Mutating a minibinder against a cyanobacterial Cys-tRNA(Pro)/Cys-tRNA(Cys) deacylase

Target deacylase: MKTNAARLLDALDIDYGILTYPVDPNNLVAGATADKLGLPHDQVFKTLVIRGDRNGICLAVLAANAQLNLKALAKLTKDRKVLPVPLKEVQPLTGYIRGGVTALACKRHYPTYVDEWIEAHDHIAVSAGMRGAMLWLTPQDYIKATQATVGAIAM

Starting binder, 63 residues: MRLIDRVVRAESEEDDDYIYIRLYRPDRPEPLPFEWGRDGRNSRMARRMLRVLRRLGLLRVVN

The site centers on the target strand from Gly17 to Thr20, which pairs with the binder's third strand, and on nearby Trp136. To one side, the binder's second helix meets an acidic stretch containing target Asp10, Asp13 and Asp15. To the other, a binder loop reaches the end of a target helix, around Asp35 to Gly38. All structures and binding changes here are computed predictions, not experimental observations. Each variant is built on the current lead, initially the starting binder, and compared with it.

Assuming the binder acquires Arg25Glu, the complex is predicted to be less stable. Binder Arg25 sits in a loop, lying against target Gly38 and hydrogen bonding to the backbone of Leu37 and Gly38. Glutamate cannot donate hydrogen bonds to backbone carbonyls as arginine does, which may explain the loss. The variant has no reliable bound structure and is dropped.

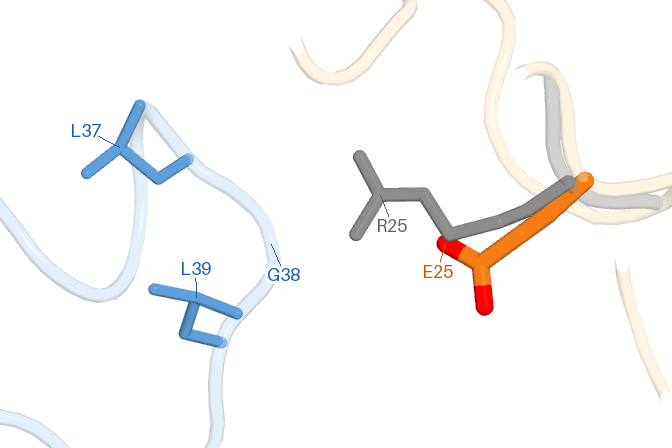
Arg25Glu, overlaid on the earlier pose near target Leu37, Gly38 and Leu39, with the old side chain gray, the new one orange and target residues blue. Throughout, dashed lines are the polar contacts of just the one model drawn; the discussion ignores those that don't recur across predictions.

Under Arg25Leu, predicted affinity goes down. Leucine brings no opposing charge, yet the binder again cannot be placed with confidence. Since neither replacement has a hydrogen bond donor in its side chain, arginine's bonds to the target backbone probably matter. Arg25 stays.

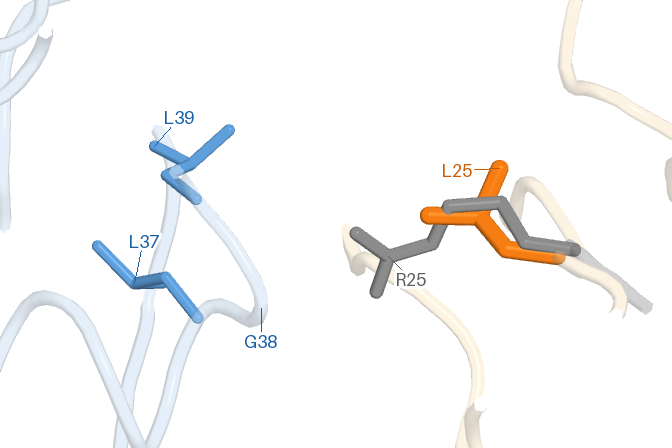
Arg25Leu beside target Leu37, Gly38 and Leu39.

The binding prediction for Leu32Met is a loss. On the binder's third strand, Leu32 nestles against target Leu19 and Leu37. Methionine is also hydrophobic, but unbranched and more flexible, so it may fit this patch less snugly. With no dependable pose to check that idea, the lead simply keeps leucine.

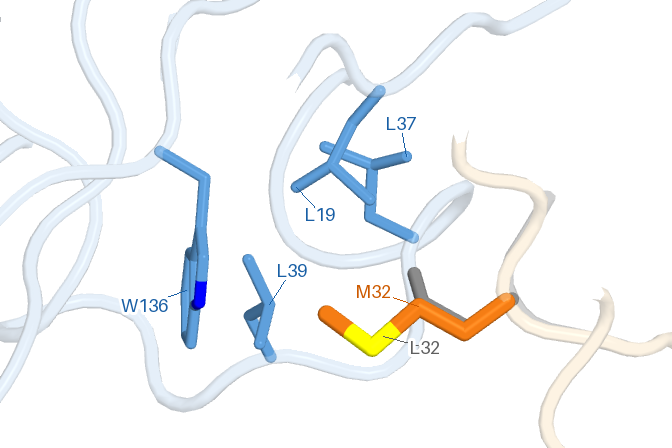
Leu32Met among target Leu19, Leu37, Leu39 and Trp136.

Should the binder carry Leu3Phe + Arg25Leu, its affinity is expected to fall. Leu3, in the binder's first helix, rests against target Trp136, but the variant's pose is too uncertain to show what a ring does there. Arg25Leu is already unfavorable alone, so Phe3 cannot be judged. Neither mutation is kept.

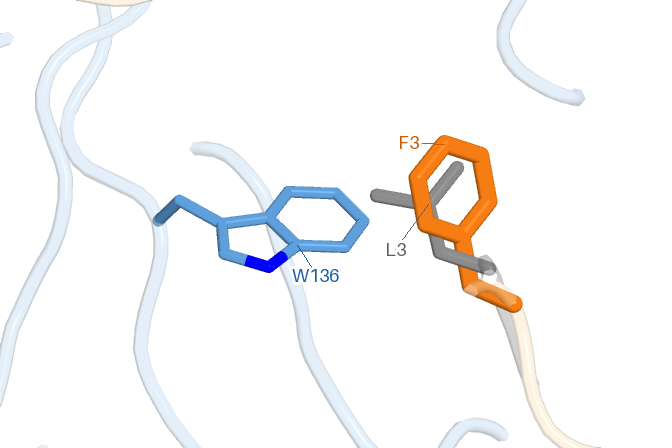
Leu3Phe, overlaid on the earlier pose next to target Trp136.

Against the current lead, Pro33Lys is predicted to make a far better binder. Position 33, in the pairing strand, has a backbone hydrogen bond with target Thr20 both before and after. Elsewhere, binder Arg28 gains a bond to the backbone of target Lys36. The lysine side chain finds no steady partner, so the benefit may come from removing proline, whose ring restricts the backbone and suits strands poorly. This variant becomes the lead.

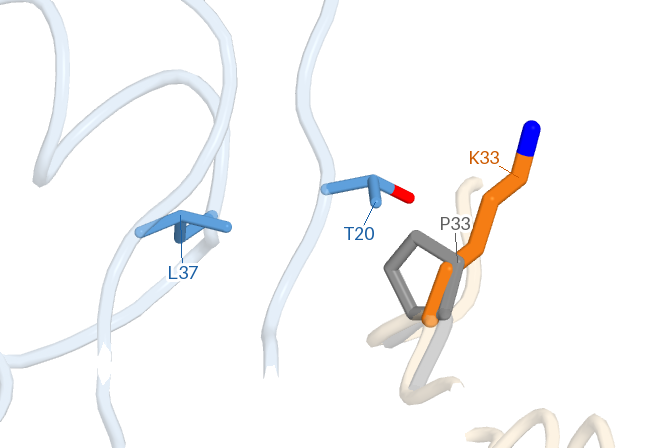
Pro33Lys near target Thr20 and Leu37.

Gly40Lys probably binds more tightly than the current lead, according to the model. Neither residue at this position in the binder's second helix holds a contact with the target. Nearby, binder Asn42 gains a hydrogen bond to target Lys2 and stops leaning on Tyr16. Lysine favors helices more than glycine does, so a steadier helix is a plausible cause. The mutation is carried forward.

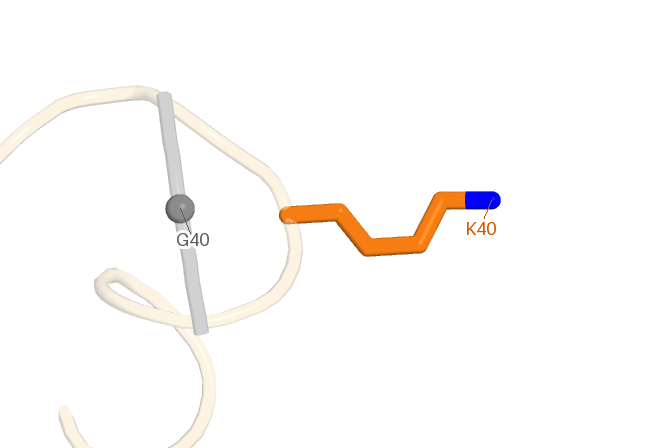
Gly40Lys, with the old binder overlaid on the new pose and no target residue close enough to draw.

If the binder acquires Asn42Ser, the modelled complex becomes more stable. In the second helix, Asn42 hydrogen bonds to target Lys2 and Tyr16, whereas serine bonds to Lys2 and Asp10. Binder Asp39 also gains a salt bridge with target Lys2, binder Glu35 bonds to the backbone of target Met1, and binder Arg48 settles against Asp15. The shorter side chain may let this region seat more closely. Ser42 joins the lead.

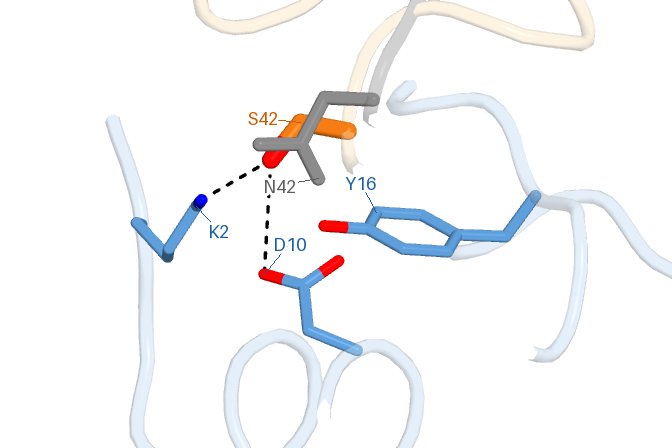
Asn42Ser with target Lys2, Asp10 and Tyr16.

Under Pro29Glu, computed affinity holds about steady. This binder loop position has no lasting contact with the target as either residue. Binder Arg44 and Arg48 lose their close packing with target Asp15, apparently at little cost. The lead retains Pro29.

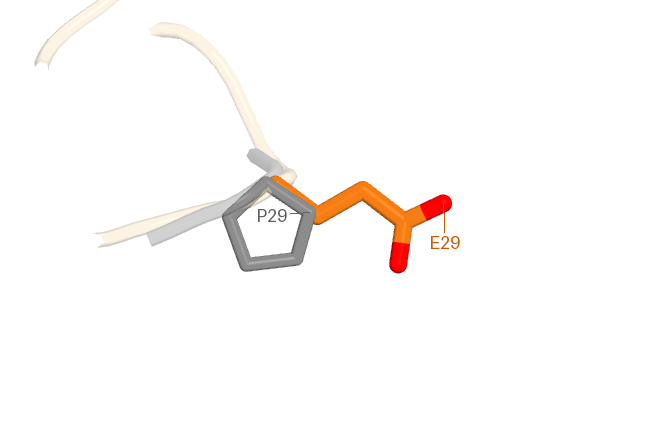
Pro29Glu, with no target residue close enough to draw.

The predicted result for Trp36Phe is a loss of binding. Trp36, on the binder's third strand, covers target Gly17 and hydrogen bonds to the backbone of Tyr16. Phenylalanine still covers the glycine but lacks the indole NH, and the bond disappears. The spot seems to want a ring that is also a donor, and tryptophan stays.

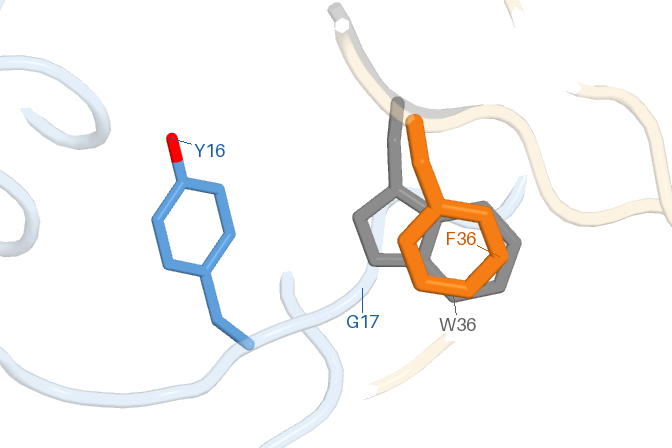
Trp36Phe beside target Tyr16 and Gly17.

Should the binder carry Tyr18Asp, its predicted affinity will fall. From the binder's second strand, Tyr18 touches target Met1 and hydrogen bonds to its backbone. Aspartate, probably too short to bridge the gap, keeps no steady contact, and binder Glu35 loses its own bond to that backbone. The mutation is discarded.

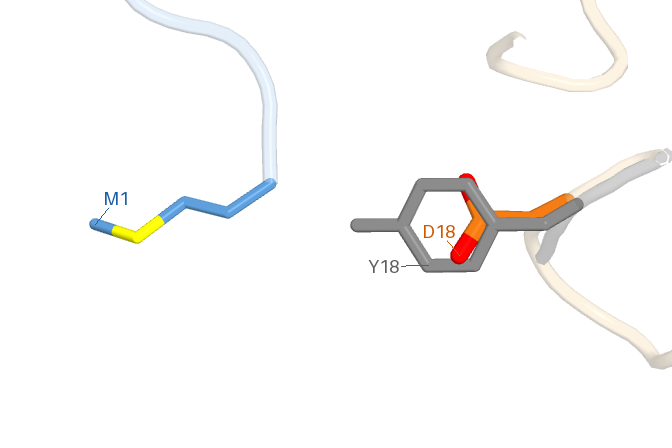
Tyr18Asp near target Met1.

Compared with the current lead, Arg2Lys + Ile4Leu is predicted to give a better binder. Both positions lie in the binder's first helix. Arg2 only grazes target Asp122, while the new lysine lies against it and forms a hydrogen bond involving backbone. Position 4 stays out of steady contact, and binder Met1 now meets target His123 and Trp136. Either the lysine or leucine's greater preference for helices could help seat this end of the binder. Their effects cannot be separated, and both enter the lead.

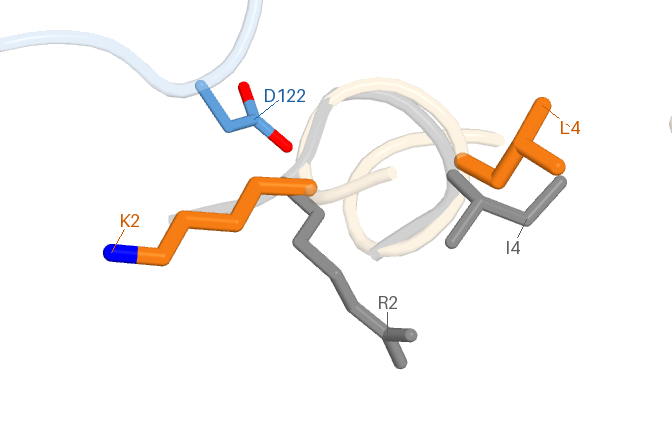
Arg2Lys + Ile4Leu, with target Asp122.

For Ser42Asn, the prediction is probably looser binding than the current lead. Serine's hydrogen bonds to target Lys2 and Asp10 give way to glancing contacts with those residues and Tyr16. The salt bridge from binder Asp39 to target Lys2 goes too, as does the packing of binder Met1 on Trp136 and binder Arg48 on Asp15. This reversal supports the idea that a small polar residue fits best, and serine remains.

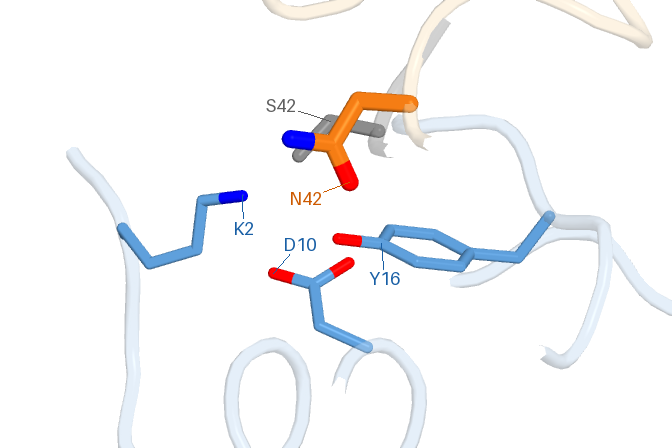
Ser42Asn with target Lys2, Asp10 and Tyr16.

Assuming the binder acquires Met45Phe, the complex is predicted to be far less stable. Met45 extends from the second helix to target Tyr16 and Trp136. Phenylalanine touches these and adds Asp15 and Gly17, but binder Arg44 and Arg48 lose their packing with Asp15, and binder Glu35 loses its bond to target Met1. The rigid ring may disturb its neighbors where methionine can bend to fit. Touching more of the target is no guarantee of improvement, and Met45 stays.

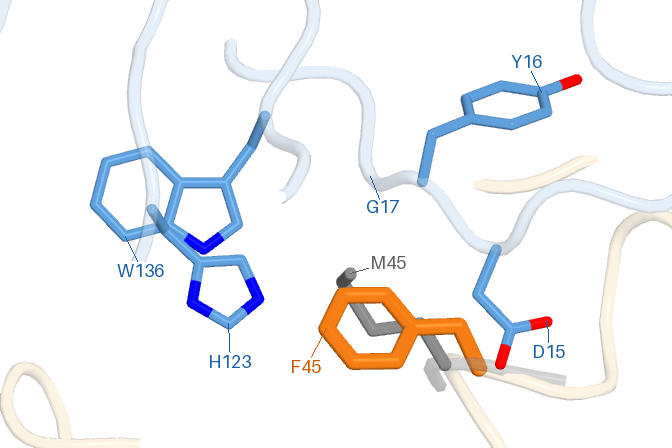
Met45Phe among target Asp15, Tyr16, Gly17, His123 and Trp136.

Under Arg25His + Arg28Lys, predicted affinity drops sharply. In the lead, both binder loop arginines lie against target Gly38, with Arg25 bonding to the backbone of Leu37 and Gly38, and Arg28 to that of Asp35. Histidine and lysine can donate hydrogen bonds but may lack the reach or geometry of arginine. No trustworthy pose emerges, neither mutation can be blamed alone, and both are dropped.

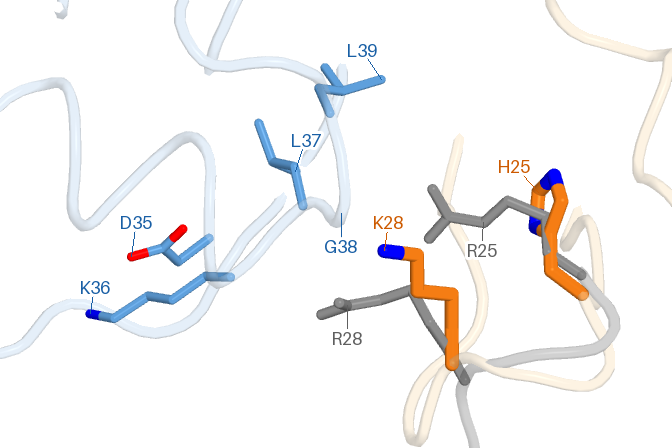
Arg25His + Arg28Lys, overlaid on the earlier pose along target Asp35 to Leu39.

The binding prediction for Leu3Ile + Lys33Pro is a large loss. Binder Ile3 still touches target Trp136, but Pro33 loses the backbone bond with Thr20 and only brushes the target. Binder Met1 loses contact with Trp136, Glu35 its bond to target Met1, and Arg48 its packing with Asp15. Given the earlier result at position 33, proline is the likelier cause, though isoleucine may contribute. The lead is unchanged.

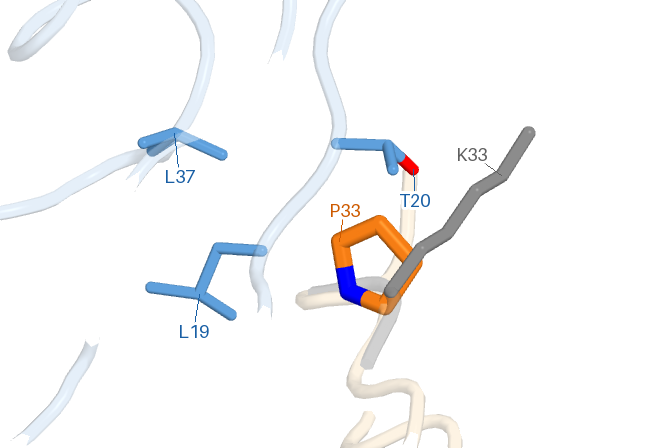
Lys33Pro near target Leu19, Thr20 and Leu37.

Should the binder carry Arg28Thr, its affinity is expected to decline. Threonine scarcely reaches target Gly38, and the hydrogen bond from Arg28 to the Asp35 backbone is gone. A long donor seems necessary to span the distance from this binder loop to the target helix, so arginine is retained.

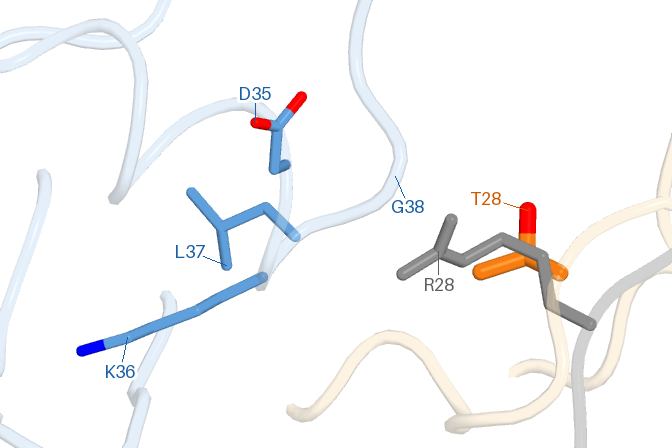
Arg28Thr facing target Asp35, Lys36, Leu37 and Gly38.

Against the current lead, Glu35Asp + Arg44Leu is predicted to leave a far poorer binder. Binder Glu35 pairs its backbone with target Ile18, lies against Ile18 and Thr20, and bonds to the backbone of target Met1. Binder Arg44 forms salt bridges with Asp13 and Asp15 and bonds to the Asp13 backbone. Aspartate shortens the first side chain, and leucine removes the charge from the second. Either could be costly, and the variant has no reliable pose to help decide. Both are rejected.

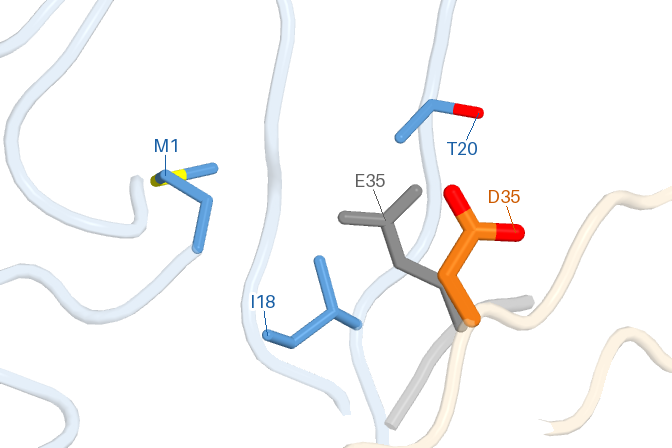
Glu35Asp with target Met1, Ile18 and Thr20.

Asp39Leu probably binds much more loosely than the current lead, by the model's estimate. Asp39, in the loop before the binder's second helix, forms a salt bridge with target Lys2, while leucine finds no steady contact. Binder Arg41 and Ser42 gain contacts with Asp13 and Tyr16, respectively, but binder Met1 slips from His123 and Trp136, and binder Lys2 loses its bond to Asp122. Losing the charge pair may shift how the whole binder sits. Asp39 stays.

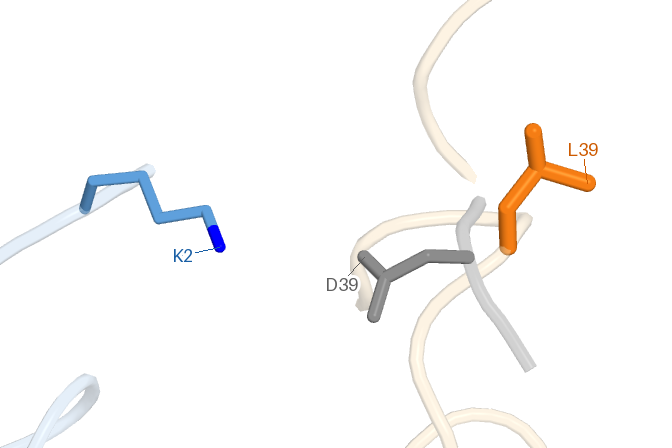
Asp39Leu beside target Lys2.

The best design overall carries Arg2Lys + Ile4Leu + Pro33Lys + Gly40Lys + Asn42Ser. It is predicted to bind far better than the starting binder, and its interface is modelled with confidence.

Final binder: MKLLDRVVRAESEEDDDYIYIRLYRPDRPEPLKFEWGRDKRSSRMARRMLRVLRRLGLLRVVN

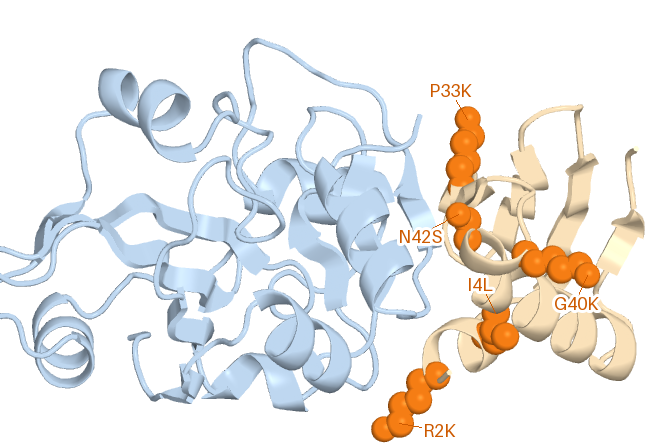
The whole final complex, with the target pale blue, the binder pale orange and side chains that differ from the start shown as orange spheres.

For this target, the predictions favor a binder strand that pairs with target Ile18 and Thr20, with lysine over proline at binder position 33. Around that strand they favor closely fitted hydrophobic side chains: binder Leu32 against Leu19 and Leu37, flexible Met45 against Tyr16 and Trp136, and Trp36 covering Gly17 while bonding to the Tyr16 backbone. Binder Met1, Leu3 and Phe34 also meet Trp136, though their individual worth is untested.

At the edges, the predictions favor long donors, binder Arg25 and Arg28, for the target backbone around Asp35 to Gly38. Near the target's N-terminus they favor binder Tyr18 reaching target Met1, acidic Asp39 opposite target Lys2, and small, polar Ser42 between that lysine and Asp10. Binder Glu35 and Arg44 are best left in place, though they are tested only together, and Arg44 and Arg48 complement the target's acidic loop. Lys40 and the Lys2 + Leu4 pair are also favored, possibly in part by steadying the binder's helices. The changes to avoid are those that shorten the loop arginines, strip away a donor or charge that the target uses, or put a rigid ring at position 45. Even a mild swap such as Leu32Met is predicted to weaken binding.